# Designing a minibinder against a Veillonellaceae DUF370 protein

The target was a DUF370 domain-containing protein from Veillonellaceae.

Target sequence: MYLHIGENEVIPLTSIISIVKCHPTKSVKTNSVKKFNKPFIAVGNISDNKIKSYVLTDEYLYGSPITLETLIKRYKNIFSRSQKFI

Starting binder: NKSKSKAKFFSFEYEGEEVLFSLLFVDSLKKILDNYSGKSPAILALAYRIVKKIKFLAELSKEQGKEEEISRVASEIFELIDKFYEKLKKEKNQ

Predicted complex (target, then binder):
Amino acid sequence: MYLHIGENEVIPLTSIISIVKCHPTKSVKTNSVKKFNKPFIAVGNISDNKIKSYVLTDEYLYGSPITLETLIKRYKNIFSRSQKFI
Amino acid sequence: NKSKSKAKFFSFEYEGEEVLFSLLFVDSLKKILDNYSGKSPAILALAYRIVKKIKFLAELSKEQGKEEEISRVASEIFELIDKFYEKLKKEKNQ
Repeated sequence: MYLHIGENEVIPLTSIISIVKCHPTKSVKTNSVKKFNKPFIAVGNISDNKIKSYVLTDEYLYGSPITLETLIKRYKNIFSRSQKFI
Repeated sequence: NKSKSKAKFFSFEYEGEEVLFSLLFVDSLKKILDNYSGKSPAILALAYRIVKKIKFLAELSKEQGKEEEISRVASEIFELIDKFYEKLKKEKNQ
């Protein structure tokens, strides 16, 4: 099972540790995500001001153009489909 | 065996930001340990400590007025996760 996090980037659900909301202000650029000791990938090579969320995985920290709210909906939808077909 | 899919994540506020934490990560840790051929007690202890703290945080996140403790425990978990992968990487490179 995979989560689409923007552009052509699709990651395994099991690789995801955490997803952090990026506020429209600059404060997210400077503080909480710097604590994660992971190589950074901007999905689709987007600029910092287009990042809507950060996805922490086992290997990378991704900057995604997709909001946390939308990623949660995608996450839930993946599990809803799985549960219905079992 | 009925699975409860809605318990696959929890959310909390961490340093003024909304955070989703994946409970599937607990399953990922178990798979890593099942495939772990090393005998390092430190790596095994980190993994069990991380799982216990994640479960504690999930329950803590349901309580109101616990924002400082939630942030402290979340920071501890992220630090332990970083140490866990760092030790695994070092052992793999030996």

All structures and outcomes here came from computational predictions of the interface, and none was measured.

## The pairing strand and its surroundings

The first candidate swapped binder Ser5 to Gly, Glu18 to Tyr and Tyr85 to Phe. Ser5 had no stable contact, and Tyr85 rested on target Asp58. Glu18 paired backbones with target Lys21, packed against it and Leu68, and sat near the like-charged Glu69. The predicted call for binding was a loss. Tyr18 kept the pairing and packing without the repulsion, and Phe85 still met target Asp58, so the contacts left the drop unexplained.

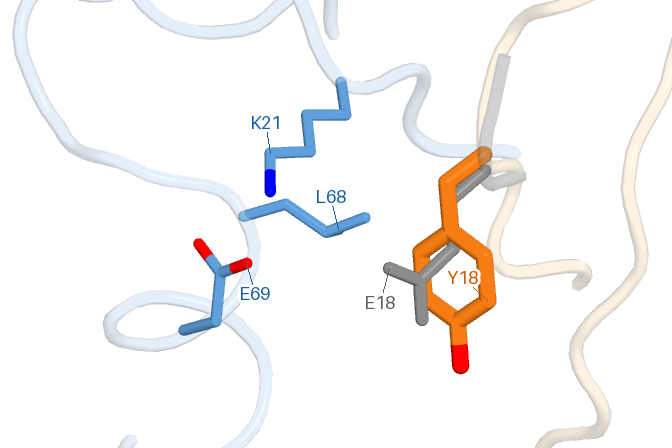
Glu18 to Tyr beside target Lys21, Leu68 and Glu69, with the old side chain gray, the new one orange and target residues blue. In every panel, a dashed line is a polar contact in that particular model; only those that persist from model to model count as bonds in the text.

The next candidate swapped Glu15 to Lys and Phe21 to His. Glu15 had formed a salt bridge with target Lys35, while Phe21 lay against target Ile17. For this pair, predicted binding worsened sharply. No reliable complex emerged. Lys15 would have faced another positive charge, and histidine is a more polar partner for isoleucine, so either could have contributed.

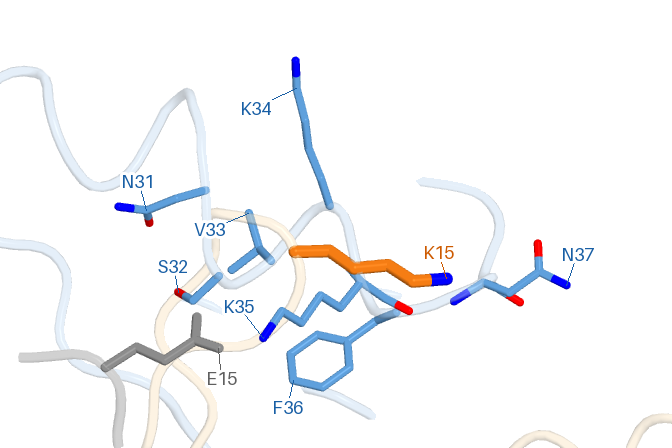
Glu15 to Lys, laid onto the earlier pose, near target residues Asn31 through Asn37.

Tyr14 to His and Glu15 to Gly came next. Tyr14 had only grazed target Lys35, the salt-bridge partner of Glu15. The predicted outlook was strongly negative. The binder had no dependable placement, perhaps because glycine removed the acid and loosened the loop, though His14 could not be cleared.

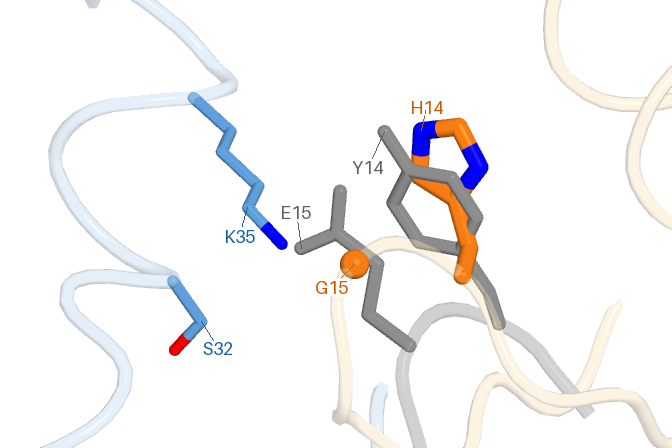
Glu15 to Gly and Tyr14 to His near target Ser32 and Lys35.

Another candidate combined Ser3 to Ala, Phe25 to Ile and Tyr85 to Leu. Ser3 had no lasting contact, Phe25 leaned on target Ile17, and Tyr85 on target Asp58. This variant was predicted to bind far less tightly than the parent sequence, the best design so far. Its position was uncertain. Trading both rings for smaller, branched side chains plausibly left gaps.

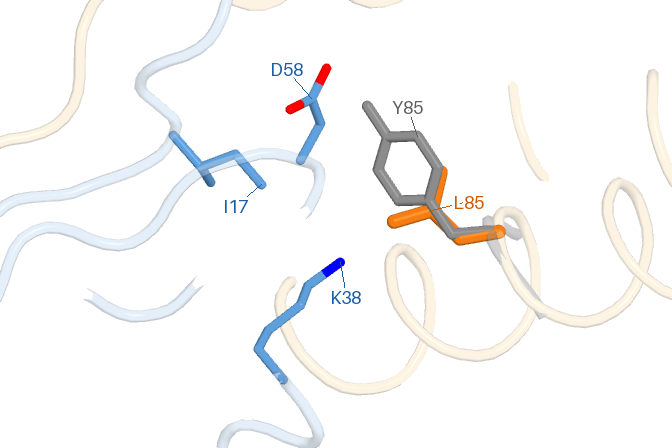
Tyr85 to Leu, laid onto the earlier pose, with target Ile17, Lys38 and Asp58.

Tyr14 to His then appeared with Glu17 to Ile and Leu88 to Lys. Tyr14 brushed target Lys35, Glu17 packed against target Val20 and His23 and hydrogen-bonded to Ser32, and Leu88 had no regular partner. Together these swaps greatly lowered predicted affinity. No convincing arrangement was found. Isoleucine could not have supplied that side-chain hydrogen bond, but His14 was again a suspect.

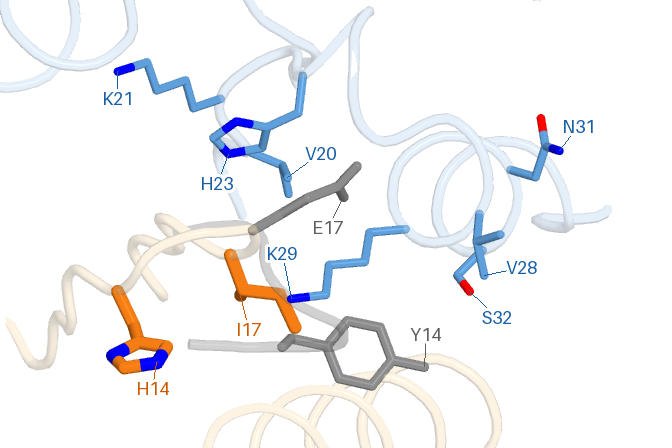
Glu17 to Ile and Tyr14 to His near target Val20, Lys21, His23 and Ser32.

## The hydrophobic face and the flanking helices

The following candidate swapped Leu20 to Phe, Ser75 to Asp and Asp82 to Asn. Leu20 made backbone hydrogen bonds with target Ser18 and Ile19 and packed against Ile19 and Ile72. Ser75 and Asp82 only skimmed target Lys35 and Asn37, respectively. The computed verdict on binding was a gain, and this became the parent sequence.

Phe20 kept the old contacts and also reached target Leu68 and Tyr75, apparently filling the hydrophobic surface better. Asp75 formed a salt bridge with target Lys35, and Asn82 hydrogen-bonded to that lysine's backbone. Any of these could have helped offset the loss of binder Ser22's hydrogen bond to target Tyr75.

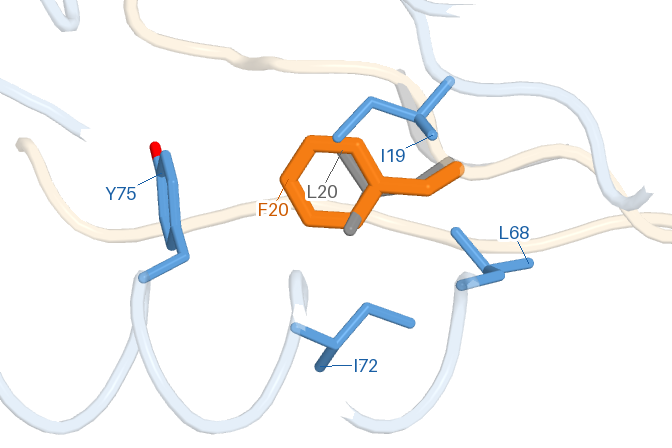
Leu20 to Phe among target Ile19, Leu68, Ile72 and Tyr75.

Next were Ser22 to Ile, Phe25 to Ile and Ser28 to Gln. Ser22 nestled against target Ile16 and Ile17, pairing backbones with the latter. Phe25 also met target Ile17, and Ser28 lightly touched target Thr14. Modelled binding deteriorated severely, with no trustworthy complex. Ile22 may have crowded the end of the pairing, while Ile25 again removed a ring.

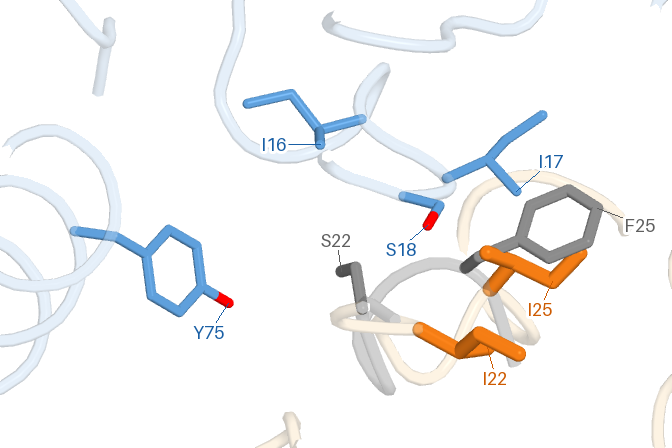
Ser22 to Ile and Phe25 to Ile beside target Ile16, Ile17, Ser18 and Tyr75.

Phe9 to Ser, Leu24 to Val and Phe78 to Asp followed. Phe9 had covered target Ile72, Tyr75 and Lys76, Leu24 touched target Tyr75, and Phe78 lay across target Ser18, Phe36 and Leu56. The computed outlook for binding was very poor. The binder found no clear position, probably because so much hydrophobic surface disappeared and a charge entered a greasy patch.

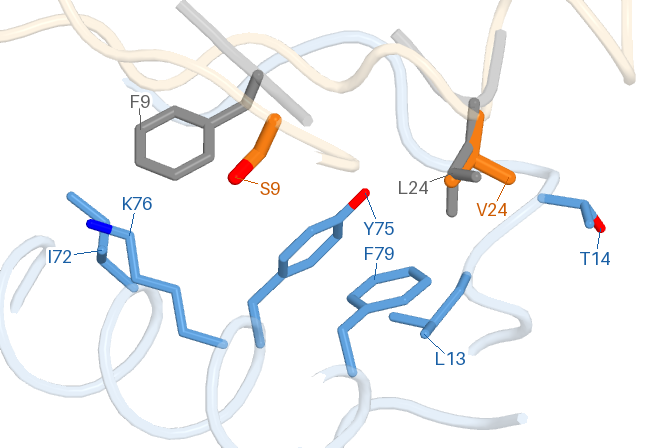
Leu24 to Val and Phe9 to Ser near target Leu13, Thr14, Ile72, Tyr75, Lys76 and Phe79.

## The strand edge and the third helix

The next set was Glu18 to Gly, Asp34 to Glu and Ala74 to Leu. Glu18 still paired with target Lys21 and packed against it and Leu68, while the other two had no consistent contacts. The complex was predicted to be tighter than that of the parent sequence, so all three swaps were carried forward.

Gly18 kept only the backbone pairing, Leu74 reached target Ser32, and Glu34 stayed unengaged. The binder shifted, with Ser22 and the Leu23 backbone hydrogen-bonding to target Tyr75, while Phe9 left target Ile72 and Tyr75. Removing the side chain at 18 may have allowed this reseating, although no variant isolated it.

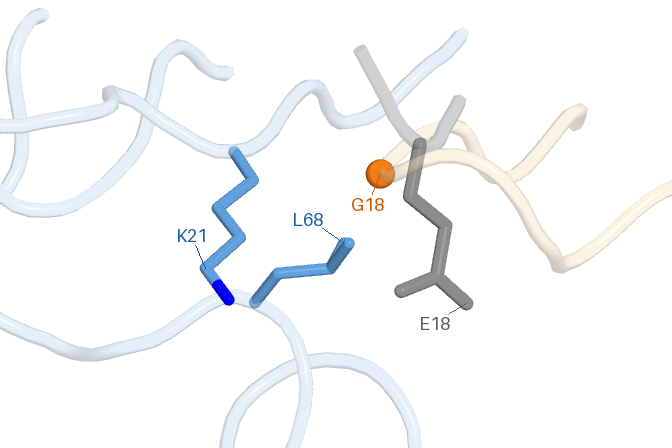
Glu18 to Gly beside target Lys21 and Leu68.

Leu74 to Gln was then paired with Tyr85 to Phe. Leu74 rested on target Ser32, and Tyr85 on target Ile17 and Asp58. These swaps left predicted affinity about unchanged, and the parent sequence stayed. Gln74 lost its contact and Phe85 kept only target Ile17, while binder Asp75 regained its salt bridge to target Lys35. Neither the leucine nor the tyrosine hydroxyl appeared essential.

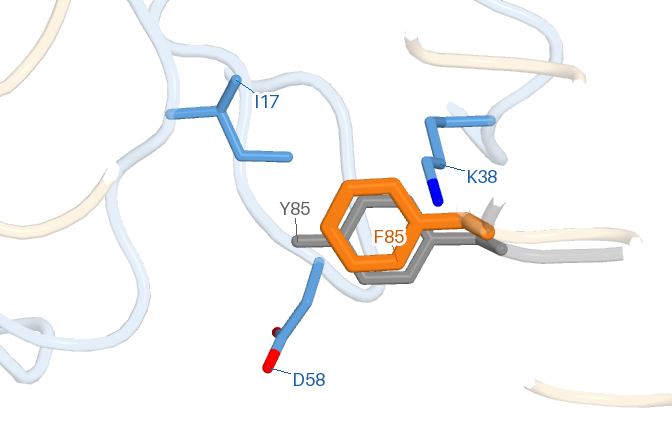
Tyr85 to Phe with target Ile17, Lys38 and Asp58.

## The central aromatics and the first helix

Another candidate carried Phe20 to Arg, Phe78 to Asp and Glu86 to Tyr. Phe20 packed against target Ile19, Ile72 and Tyr75, Phe78 against target Ser18, Val20, Ser32 and Leu56, and Glu86 hydrogen-bonded to target Asn37. The prediction was a large loss of binding. No credible docking remained. Burying charges in place of both rings would likely have been costly, whatever Tyr86 did.

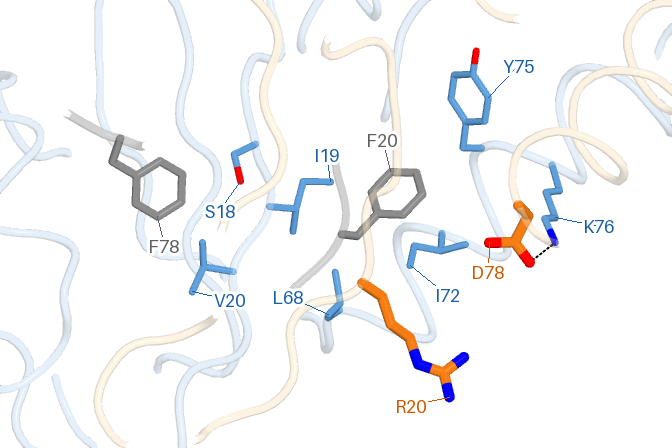
Phe20 to Arg and Phe78 to Asp near target Ser18, Ile19, Val20, Leu68, Ile72 and Tyr75.

Leu24 to Gln, Phe25 to Val and Phe78 to Glu came next. Leu24 sat against target Leu13, Thr14 and Phe79, with a backbone hydrogen bond to Tyr75. Phe25 covered target Ile17, and Phe78 the patch around target Leu56. Here, expected binding fell steeply. The model could not place the binder reliably, probably because each swap made a packing residue smaller or more polar.

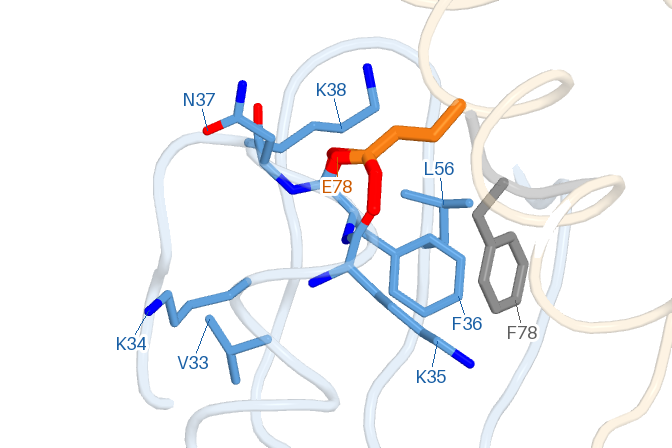
Phe78 to Glu near target Val33 through Lys38 and Leu56.

## The loop, the strand and their helical neighbours

The next candidate swapped Glu15 to Asp, Leu74 to Phe and Ile81 to Leu. Glu15 by then formed a salt bridge with target Lys76, Leu74 touched target Ser32, and Ile81 met target Ile17. The predicted outlook for binding was negative.

Asp15 had no stable partner, Phe74 stayed on target Ser32, and Leu81 added target Phe36. The binder moved, and its Ser22 lost hold of target Tyr75. Aspartate may have been too short for the salt bridge, although the bulkier Phe74 or reshaped Leu81 could also have driven the shift.

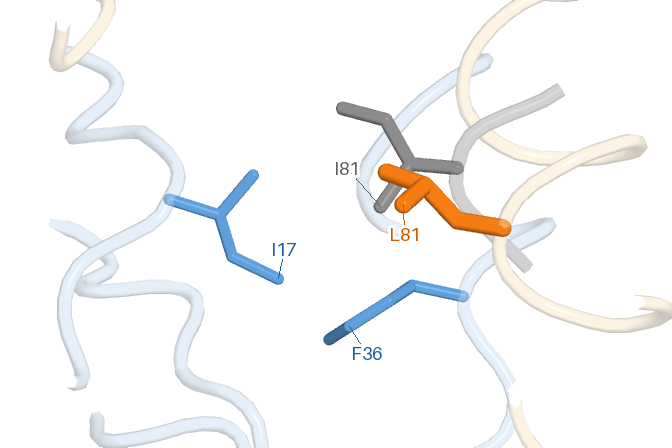
Ile81 to Leu beside target Ile17 and Phe36.

Gly18 to Gln, Phe20 to Tyr and Ser71 to Asp were tried together. Gly18 paired with target Lys21, Phe20 packed against target Ile19, Ile72 and Tyr75, and Ser71 hydrogen-bonded to the backbone of target Lys29. The variant was modelled as binding less tightly than the parent sequence.

Gln18 added packing against target Lys21 and Leu68, and Asp71 formed a salt bridge with target Lys34. However, Tyr20 traded its packing on target Ile19 and Tyr75 for Leu68, and binder Ser22 and Leu23 lost their hydrogen bonds to target Tyr75. Added bulk at 18 or 20 may have unseated the strand.

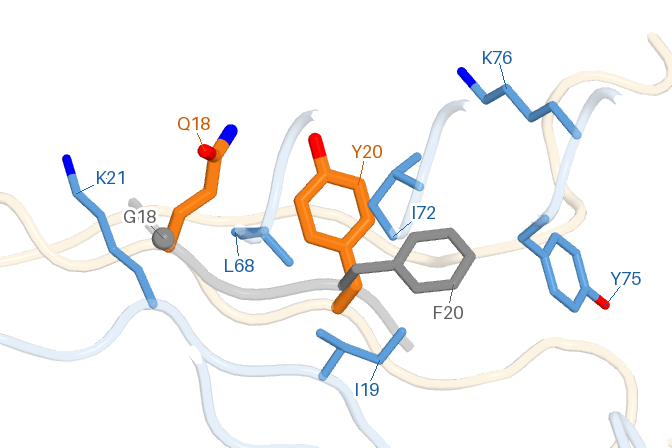
Phe20 to Tyr and Gly18 to Gln among target Ile19, Lys21, Leu68, Ile72, Tyr75 and Lys76.

## The start of the first helix

Leu24 to Asp came with Phe25 to Met. Leu24 lay against target Leu13, Thr14 and Phe79, and Phe25 against target Ile17. This pair cut predicted affinity drastically, leaving no well-defined complex. Aspartate would have put a charge on a largely nonpolar surface, and flexible methionine may have been a poor substitute for the ring.

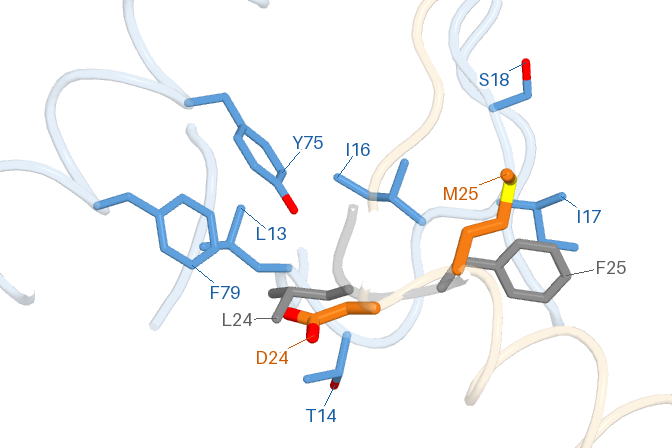
Leu24 to Asp and Phe25 to Met near target Leu13, Thr14, Ile17, Tyr75 and Phe79.

Leu23 to Pro was combined with Ser61 to Ala. Leu23 packed against target Tyr75 and Phe79 and made a backbone hydrogen bond to Tyr75, while Ser61 had no lasting contact. The predicted call for binding was a gain, and both swaps were kept.

Pro23 retained only the packing on target Tyr75, and Ala61 made no stable contact. Elsewhere, binder Asp75 bridged to target Lys35 and Phe78 met target Phe36, while Leu74 left target Ser32. Proline often suits a helix's first turn and alanine favors helices, so either may have steadied the binder.

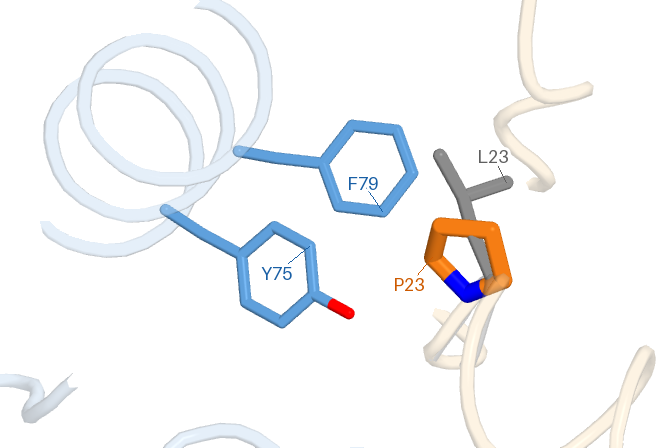
Leu23 to Pro beside target Tyr75 and Phe79.

## What the target wants from a binder

That last candidate was the best overall, with a confidently modelled interface and predicted binding far better than the start.

Final binder: NKSKSKAKFFSFEYEGEGVFFSPLFVDSLKKILENYSGKSPAILALAYRIVKKIKFLAELAKEQGKEEEISRVLDEIFELINKFYEKLKKEKNQ

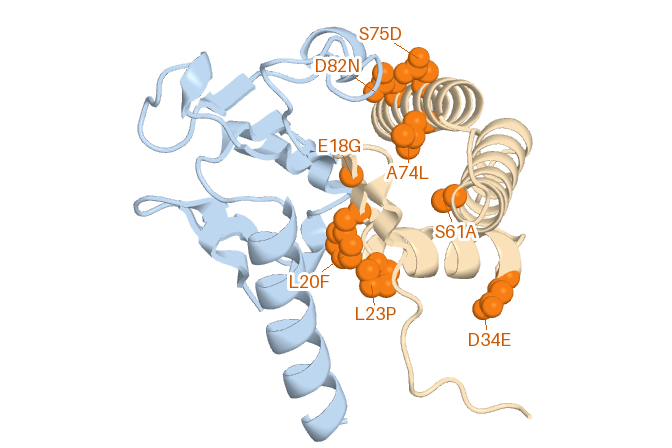
The final complex, with the target pale blue, the binder pale orange and the side chains that differ from the start as orange spheres.

The predictions favored a binder strand pairing along target Ile17 to Lys21, with Gly18 at its edge, Phe20 over target Ile19, Ile72 and Tyr75, and a small Ser22 hydrogen-bonding to target Tyr75. Pro23 suited the start of the adjoining helix.

Around that strand, they favored hydrophobic cover: binder Leu24 on target Leu13 and Phe79, Phe25 and Ile81 on target Ile17, Phe78 on target Phe36 and Leu56, and a ring at 85. At the rim, binder Asp75 and Asn82 engaged target Lys35, and Glu86 met target Asn37. Every candidate that replaced Glu15 fared worse.

The predictions disfavored charges at binder positions 20, 24 and 78, loss of the ring at 25, and possibly bulk at 18. Since swaps always came in groups, these preferences remained inferences about individual residues.